The starting design is an antibody Fv directed at a Dabb family protein from Clostridia.

Target: MVKHIILWKLKEEYNTDEVKNGIKEGLEGLMGNIPGLLEISVQTEKLESSTADVMLYSVFEDEAALRGYAVHPSHVEVANSKVRPFTESRYCMDFSE

Starting design: VH: DVQLQESGPGLVKPSQSLSLTCSVTGYSSTDFYLESWIRQFPGNKLEWMGYIYNDGYIEFNPSLKSRFSITRDTSKNQFFLKLNSVTTEDTATYYCTRLELGNVIKEFWGQGTSVTVSS VL: DIQLTQTTSSLSASLGDRVTISCRASQDINKYMNWYQQKPDGTVKLLIYYTSYSLSGVPSRFTASGSGRDYSLAISNLEQEDIATYFCQQLLSLPLTFGGGTKLEIK

A model of the two together, with the target as the first chain:
């Protein structure tokens, strides 16, 4: 299995509950629509010690499933409408178990 | 929209390296894109060689192993193919492409450049 | 490597006809299939992304579908400008392989 974890920092003017909920609903709504996607959750609540604003946790069957997710039109639509306009920085960690 | 143009030598000798440039001009619709090299052999067979994402992540055809590299110079809006140790089997038309994964998905191809590997 | 087979290498049809071009993968590709048009002058365009998503500017008479291993591109109401070779490409597994192409001619 392959894990795909992303930490985002939001642009200051877009660090709102509306934007965070849009990211959470959009990405979690991909469950069942992306081949080989096994788990997806978006964490929007954070402790004050956090330096990021939103975290994606996702699990895929294998690297081919993760690669397909990156270019899947449903994911591309969510990324362009709910995520990319509002994020300032992005850190990604992919690993296998 | 963007336009792509391949450039480089049309004739390369066996065992040498092939270097091609793709120049990207015009207006990009997104910061999320990948750029590729694809070649078409005599007889029309197409072969994907590799791509590079906007963030520099690269994948390439395992059959090309260490012979192939793809690089980018963002200051010049260019990306490059290098293919080492060429043989006559590398004779093909080489295309550069760009897939833009914005709100509207778009893909652009150059017109292709013919490369002959011959003594 | 995933092989893509376009069993029809050449197809002849009349203006106004409907044609279907098939592509069969050697394994399930989870709908990761693109369709390309290559004109006689060598110009290449992506027509269909991820089985059935039409690119901007592609006429509505081009449609595509499929699942598993079997995919097709349909062109209705054929026009002279549709003379081209059509290629399928899978995007599931590296290398991102192409089919052998189907050449469409108007008689």
């Amino acid at each position: 299995m392959v894990k795909h974890i992303i930490l985002w920092k939001l642009k200051e003017e877009y660090n709102t509950d509306e934007v965070k909920n849009g990211i959470k609903e959009g990405l979690e709504g991909l469950m069942g629509n992306i081949p080989g996607l096994l788990e997806i959750s978006v964490q929007t609540e954070k402790l004050e010690s956090s330096t990021a604003d939103v975290m994606l946790y996702s699990v895929f069957e294998d690297e081919a499933a993760l690669r397909g997710y990156a270019v899947h039109p449903s994911h591309v639509e969510v990324a362009n409408s709910k995520v990319r306009p509002f994020t300032e920085s992005r850190y990604c960690m992919d690993f296998s178990e | 929209d963007v336009q792509l143009q391949e450039s480089g030598p049309g004739l390369v000798k066996p065992s040498q390296s092939l270097s091609l440039t793709c120049s990207v001009t015009g207006y990009s619709s997104t910061d999320f894109y990948l750029e590729s090299w694809i070649r078409q052999f005599p007889g029309n067979k197409l072969e994907w060689m590799g791509y590079i994402y906007n963030d520099g992540y690269i994948e390439f055809n395992p059959s090309l192993k260490s012979r192939f590299s793809i690089t980018r110079d963002t200051s010049k809006n260019q990306f490059f193919l290098k293919l080492n140790s060429v043989t006559t089997e590398d004779t093909a038309t080489y295309y550069c492409t760009r897939l833009e994964l914005g709100n509207v998905i778009k893909e652009f191809w150059g017109q292709g450049t013919s490369v002959t590997v011959s003594s | 490597d995933i092989q893509l087979t376009q069993t029809t290498s050449s197809l002849s049809a009349s203006l106004g006809d409907r044609v279907t071009i098939s592509c069969r993968a050697s394994q399930d590709i989870n709908k990761y299939m693109n369709w390309y048009q290559q004109k006689p002058d060598g110009t290449v365009k992506l027509l269909i992304y991820y089985t059935s998503y039409s690119l901007s500017g592609v006429p509505s008479r081009f449609t595509a579908s499929g699942s598993g291993r079997d995919y097709s591109l349909a062109i209705s109401n054929l026009e002279q400008e549709d003379i081209a070779t059509y290629f399928c490409q899978q995007l599931l597994s590296l290398p991102l392989t192409f089919g052998g192409g189907t050449k469409l001619e108007i008689k």

Numbering runs sequentially along each chain. Binder residues are marked VH or VL, and residues without a chain label belong to the target. Every structure and outcome here comes from a model's prediction rather than from an experiment.

The Fv sits on a largely helical face of the target. VH Phe32 lies against the loop residue Arg84, VH Leu101 rests on Val76, and the backbones of VH Leu101 and VH Gly102 hydrogen-bond to Asn80. VL tyrosines 32, 49, 50 and 53 gather along the stretch from Gly68 to Pro73. VL Asn30 meets Pro35, while VL Leu92 and VL Leu94 meet Arg67. Each mutant is made from, and compared with, the best design so far, called the reference.

## Mutant 1: VH F32Y

VH Phe32, in CDR-H1, packs against Arg84. Does the F32Y version bind the target better than the starting design?

Prediction: Yes, binding improves, and this mutant becomes the reference.

The ring stays on Arg84, and the tyrosine hydrogen-bonds to the backbone of Ala70. Next door, VH Asp31 gains a salt bridge and a backbone hydrogen bond to Arg84. The added hydroxyl probably anchors the ring and steadies the loop around it.

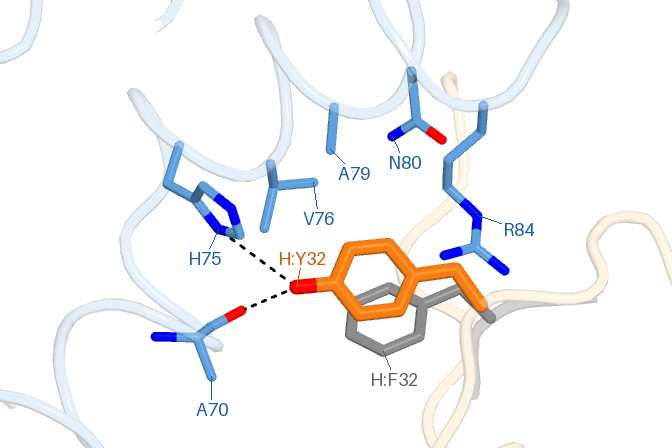
VH F32Y near target Ala70, His75, Val76 and Arg84, with the old side chain in gray, the new one in orange and target residues in blue. The close-ups each come from a single predicted structure, whose polar contacts are dashed; the text follows the consensus of the predictions, so the two can differ.

## Mutant 2: VH Y32R

VH Tyr32 links the Ala70 backbone with Arg84. How does Y32R rate as a modification?

Prediction: Very harmful to binding, most likely.

No reliable pose emerges, so there are no new contacts to read. Arginine gives up the ring and would bring a positive charge close to Arg84, both plausible costs.

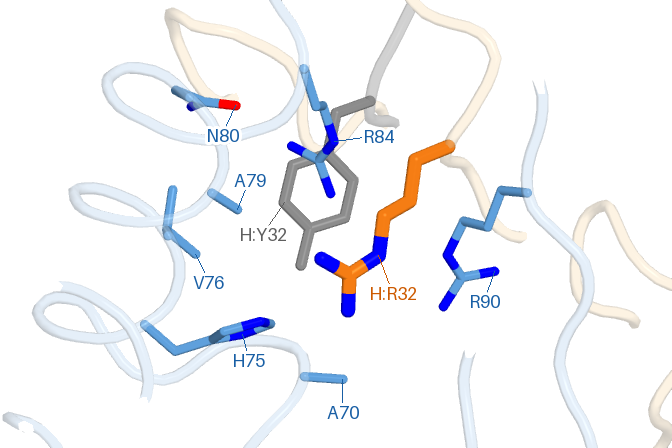
VH Y32R with target Ala70, Arg84 and Arg90.

## Mutant 3: VH Y32H

Y32H puts a smaller, more polar ring in place of the tyrosine that contacts Ala70 and Arg84. Is it a gain-of-affinity substitution?

Prediction: No, it reduces the expected affinity.

Histidine still lies against Arg84, but the bond to Ala70 disappears, as does the backbone bond from VH Asp31 to Arg84. The shorter ring seems able to pack but unable to span the site.

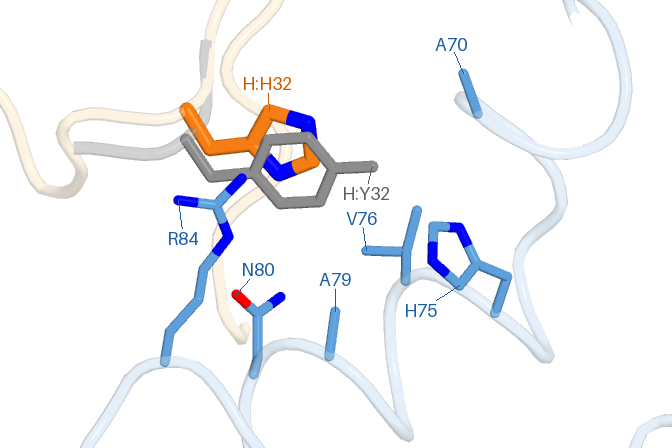
VH Y32H with target Ala70, His75 and Arg84.

## Mutant 4: VH Y51I

VH Tyr51, in CDR-H2, only grazes Arg67. Is Y51I a gain or a loss for binding?

Prediction: Seemingly a loss.

Isoleucine also grazes Arg67, and the differences appear elsewhere. VH Leu101 gains a backbone bond to Arg84 and VL Leu96 packs on Arg67, but VH Asp31 loses its bonds to Arg84 and VH Tyr32 its bond to Ala70. VH Tyr51 may therefore help hold the neighboring loops in place.

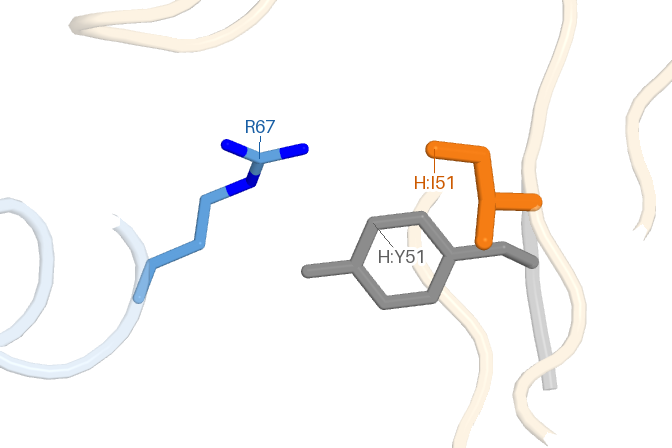
VH Y51I with target Arg67.

## Mutant 5: VH Y32L

Y32L puts a branched hydrocarbon where VH Tyr32 meets Ala70 and Arg84. Does it improve complementarity at the interface?

Prediction: No, modelled binding worsens sharply.

Leucine hardly reaches Arg84 and cannot bond to Ala70. VH Asp31 loses its backbone bond to Arg84, and VL Tyr32 comes off His72. Hydrophobicity alone appears to be no substitute for a flat ring with a polar tip.

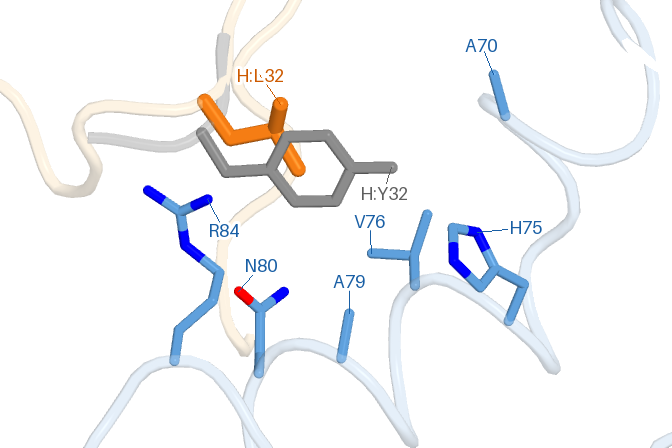
VH Y32L with target Ala70, Val76 and Arg84.

## Mutant 6: VH Y32T

Threonine carries a hydroxyl, like the VH Tyr32 that bonds to Ala70 and lies on Arg84. Does the Y32T version bind better than the reference?

Prediction: No, binding declines steeply.

The mutant cannot be placed on the target with confidence. Its hydroxyl is probably too close to the main chain to do the tyrosine's job, and no ring remains for packing.

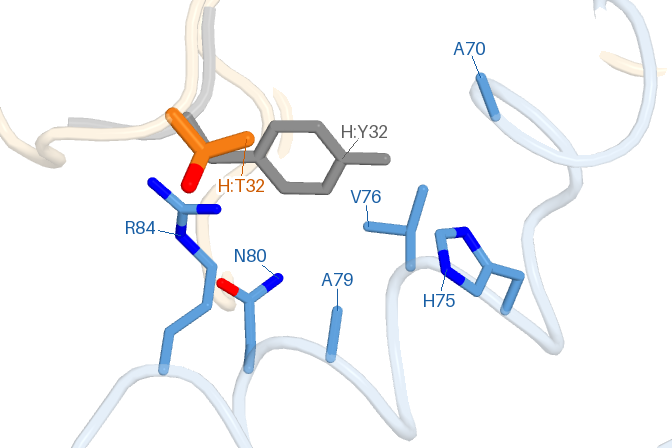
VH Y32T laid onto the reference pose, with target Ala70, Val76 and Arg84.

## Mutant 7: VH Y32E

Y32E replaces the tyrosine between Ala70 and the positively charged Arg84 with an acid. How does it rate?

Prediction: Most likely very harmful to binding.

The pose is too uncertain to interpret. Glutamate could in principle pair with Arg84, but that evidently does not compensate for losing the ring and its hydrogen-bond donor.

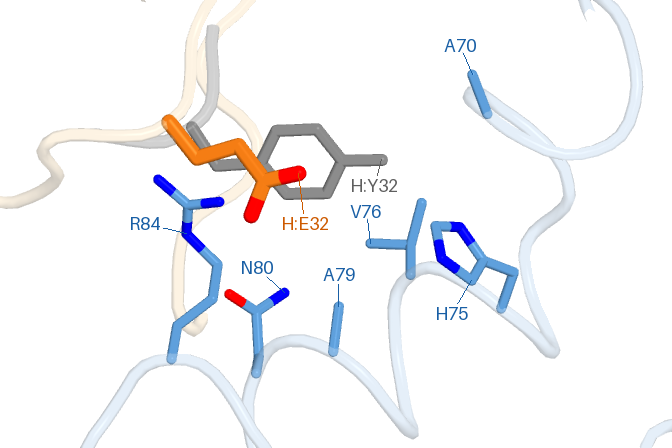
VH Y32E laid onto the reference pose, with target Ala70, His75 and Arg84.

## Mutant 8: VH Y53W

VH Tyr53, in CDR-H2, makes only light contact with Ala70 and Val71. Is Y53W a gain-of-affinity substitution?

Prediction: Yes, computed affinity improves, and the reference now carries VH F32Y+Y53W.

Tryptophan settles against both residues. Its broader ring system likely covers this small nonpolar patch on the helix more fully than tyrosine does.

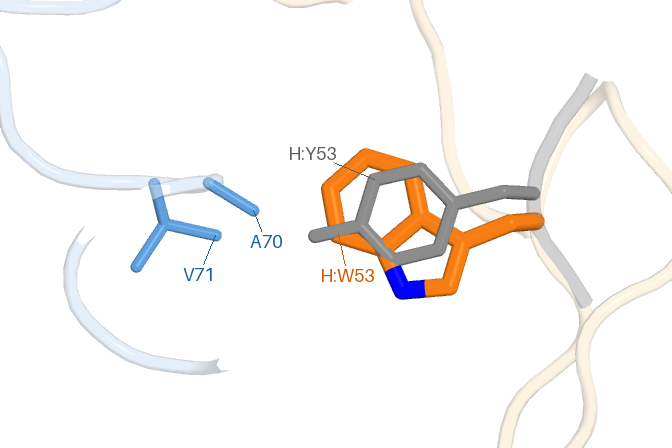
VH Y53W with target Ala70 and Val71.

## Mutant 9: VL L92Y

In the current reference, VL Leu92 of CDR-L3 just brushes Ala64 and Arg67. Is L92Y a gain or a loss for binding?

Prediction: Seemingly neither, so the reference keeps its leucine.

Tyrosine only skims Ala64. The larger side chain apparently finds no extra surface to use.

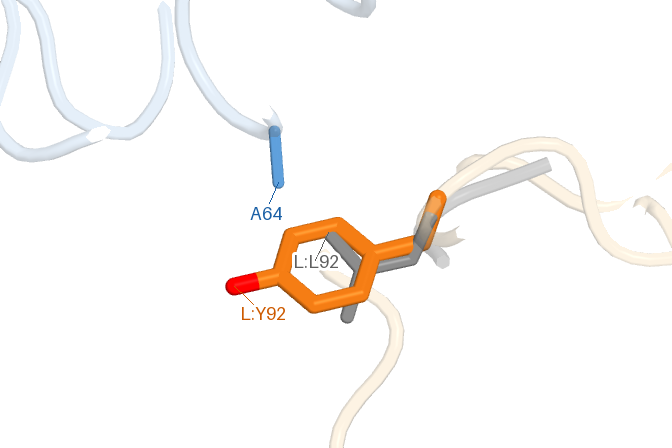
VL L92Y with target Ala64.

## Mutant 10: VH N103Y

VH Asn103, in CDR-H3, has only marginal contact with Asn80. Does N103Y improve complementarity with the target?

Prediction: Binding is about unchanged, and the mutation is not carried forward.

The tyrosine packs against Asn80 and Ser81 and hydrogen-bonds to the Asn80 backbone, while VL Tyr49 gains contact with Pro73. These additions suggest a benefit, so the contacts do not explain the result.

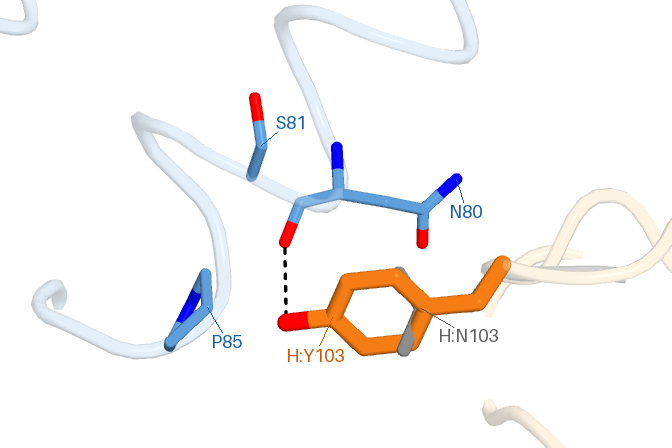
VH N103Y with target Asn80, Ser81 and Pro85.

## Mutant 11: VH L101V

VH Leu101, in CDR-H3, rests on Val71 and Val76 and makes a backbone hydrogen bond to Asn80. Does the L101V version bind better than the reference?

Prediction: No, binding falls by a large margin.

Valine keeps Val76 but loses Val71, and its backbone bonds to Arg84 instead of Asn80. The bonds from VH Asp31 to Arg84 and from VH Tyr32 to Ala70 also go. The shorter side chain seems to shift how the heavy chain sits, disturbing CDR-H1 as well.

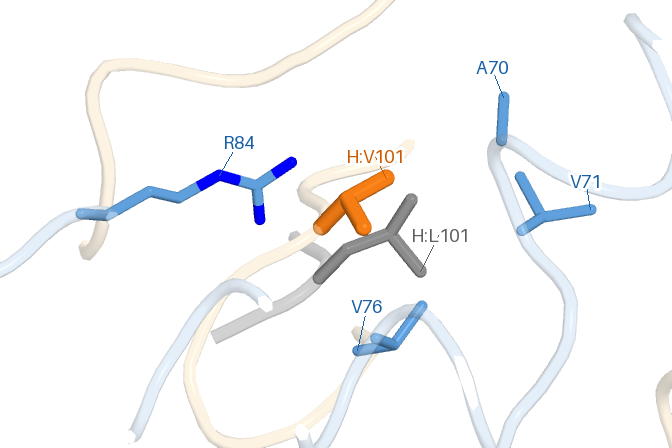
VH L101V with target Val71, Val76 and Arg84.

## Mutant 12: VH N54D

VH Asn54, in CDR-H2, sits at the fringe of Arg84. How does N54D rate as a modification?

Prediction: Most likely beneficial to binding, and the reference becomes VH F32Y+Y53W+N54D.

Aspartate forms a salt bridge with Arg84. VL Tyr49 also picks up Pro73, and the VL Leu92 backbone bonds to Arg67. The likely advantage is a complementary charge added with almost no change in shape, leaving the ring at VH 32 in place.

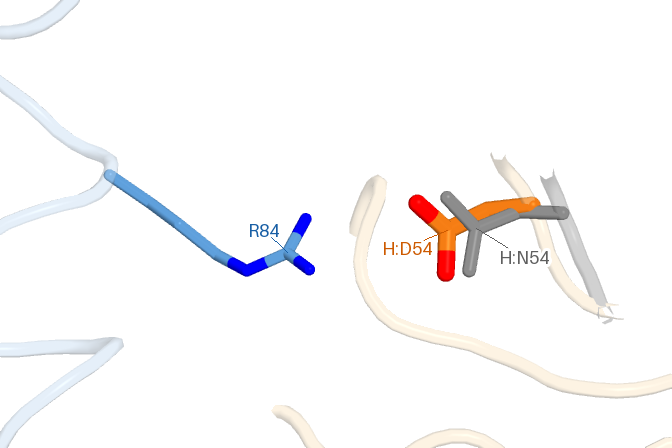
VH N54D with target Arg84.

## Mutant 13: VH L101Y

VH Leu101 now packs on Val76, its backbone still bonded to Asn80. Is L101Y a gain-of-affinity substitution?

Prediction: No, it greatly reduces the expected affinity.

No dependable pose is found. Tyrosine may be too bulky for the space against the helix. Together with the valine result, this suggests a site closely matched to leucine's size and shape.

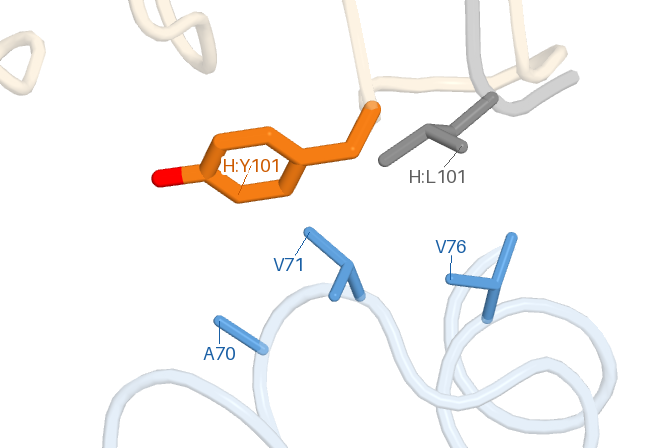
VH L101Y with target Ala70, Val71 and Val76.

## Mutant 14: VL Y32D

VL Tyr32, in CDR-L1, lies across Gly68, Val71 and His72 and hydrogen-bonds to the Gly68 backbone. Is Y32D a gain or a loss for binding?

Prediction: Seemingly a heavy loss.

Aspartate scarcely contacts Gly68 and Val71, and the hydrogen bond is gone. VH Glu59 also ends up near the like-charged Glu63. Glycine leaves room for a ring to lie close to the helix, and a short, charged side chain probably cannot fill that space.

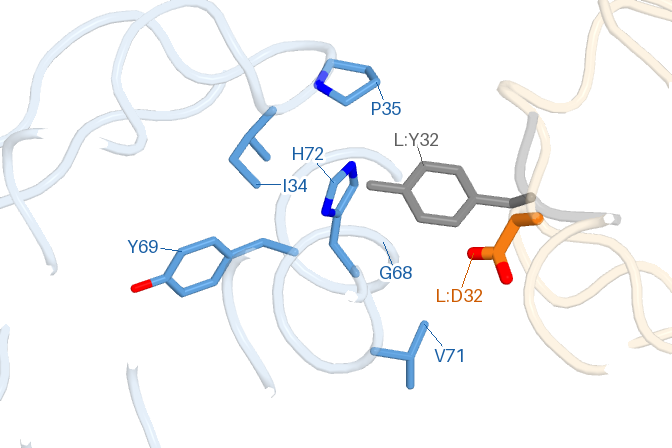
VL Y32D with target Gly68, Val71 and His72.

## Mutant 15: VH Y32I

In the current reference, VH Tyr32 hydrogen-bonds to His75 and the Ala70 backbone and packs against Val76, Ala79 and Arg84. Does Y32I improve complementarity here?

Prediction: No, modelled binding becomes much worse.

Isoleucine retains only the contact with Arg84, which loses its salt bridges to VH Asp31 and VH Asp54 and its bond to the VH Asp31 backbone. The tyrosine seems both to fill its own site and to help position Arg84 for these partners.

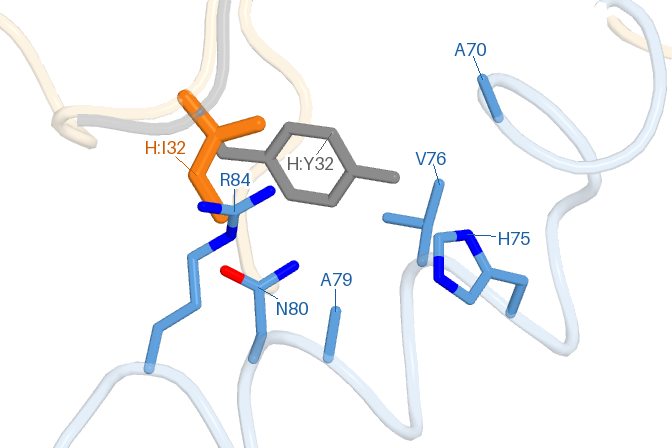
VH Y32I with target His75, Val76, Ala79 and Arg84.

## Mutant 16: VH Y32S

Y32S puts a small hydroxyl-bearing residue where VH Tyr32 meets Ala70, His75, Val76, Ala79 and Arg84. Does this version bind better than the reference?

Prediction: No, binding declines markedly.

Serine makes only glancing contact with Arg84. VH Asp31 loses its bonds to that residue, and VH Glu59 loses a salt bridge with Arg67. As with threonine, a hydroxyl appears to be of little use without the ring that carries it into the site.

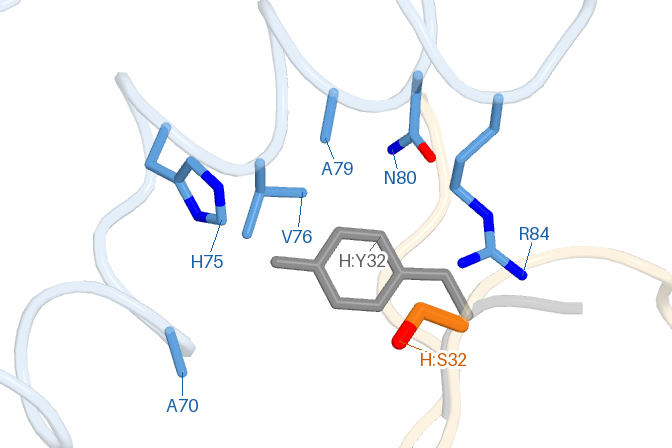
VH Y32S with target Ala70, His75 and Arg84.

## The resulting design

The best design overall is VH F32Y+Y53W+N54D. It is predicted to bind far better than the starting design, and its interface is modelled with confidence.

Final design: VH: DVQLQESGPGLVKPSQSLSLTCSVTGYSSTDYYLESWIRQFPGNKLEWMGYIWDDGYIEFNPSLKSRFSITRDTSKNQFFLKLNSVTTEDTATYYCTRLELGNVIKEFWGQGTSVTVSS VL: DIQLTQTTSSLSASLGDRVTISCRASQDINKYMNWYQQKPDGTVKLLIYYTSYSLSGVPSRFTASGSGRDYSLAISNLEQEDIATYFCQQLLSLPLTFGGGTKLEIK

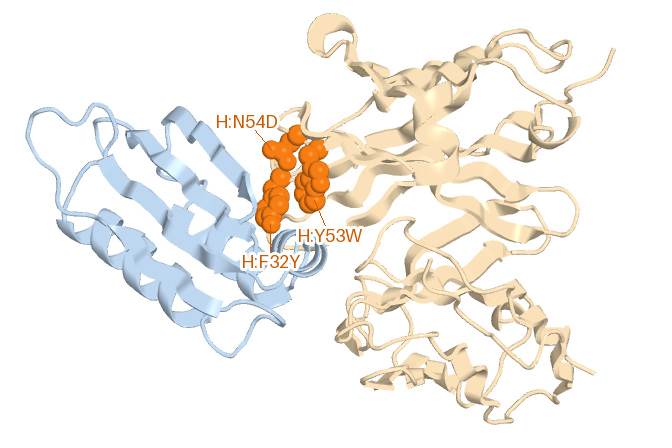
The whole final complex, with the target in pale blue, the binder in pale orange and the side chains that differ from the start as orange spheres.

## What this target wants

The predictions favor tyrosine at VH 32, where the ring packs against Val76, Ala79 and Arg84 and the hydroxyl reaches Ala70 and His75. Phenylalanine and histidine fall short, and every non-aromatic replacement tried does far worse. They also favor tryptophan at VH 53 over Ala70 and Val71, and leucine at VH 101 against Val76, with the CDR-H3 backbone bonded to Asn80.

Around this core, the modelled interface pairs acids with the target's arginines: VH Asp31 and VH Asp54 with Arg84, VH Asp55 with Arg90, and VH Glu59 with Arg67. Of these positions, only VH 54 is tested directly. The VL tyrosines cover Gly68 to Pro73, and VL Tyr32 is strongly preferred to aspartate.

The predictions argue against trading the ring at VH 32 or VL 32 for a charge, shrinking or enlarging VH Leu101, or treating the lightly contacting VH Tyr51 as dispensable. Tyrosine at VL 92 or VH 103 is tolerated but brings no clear predicted gain, even where it adds contacts.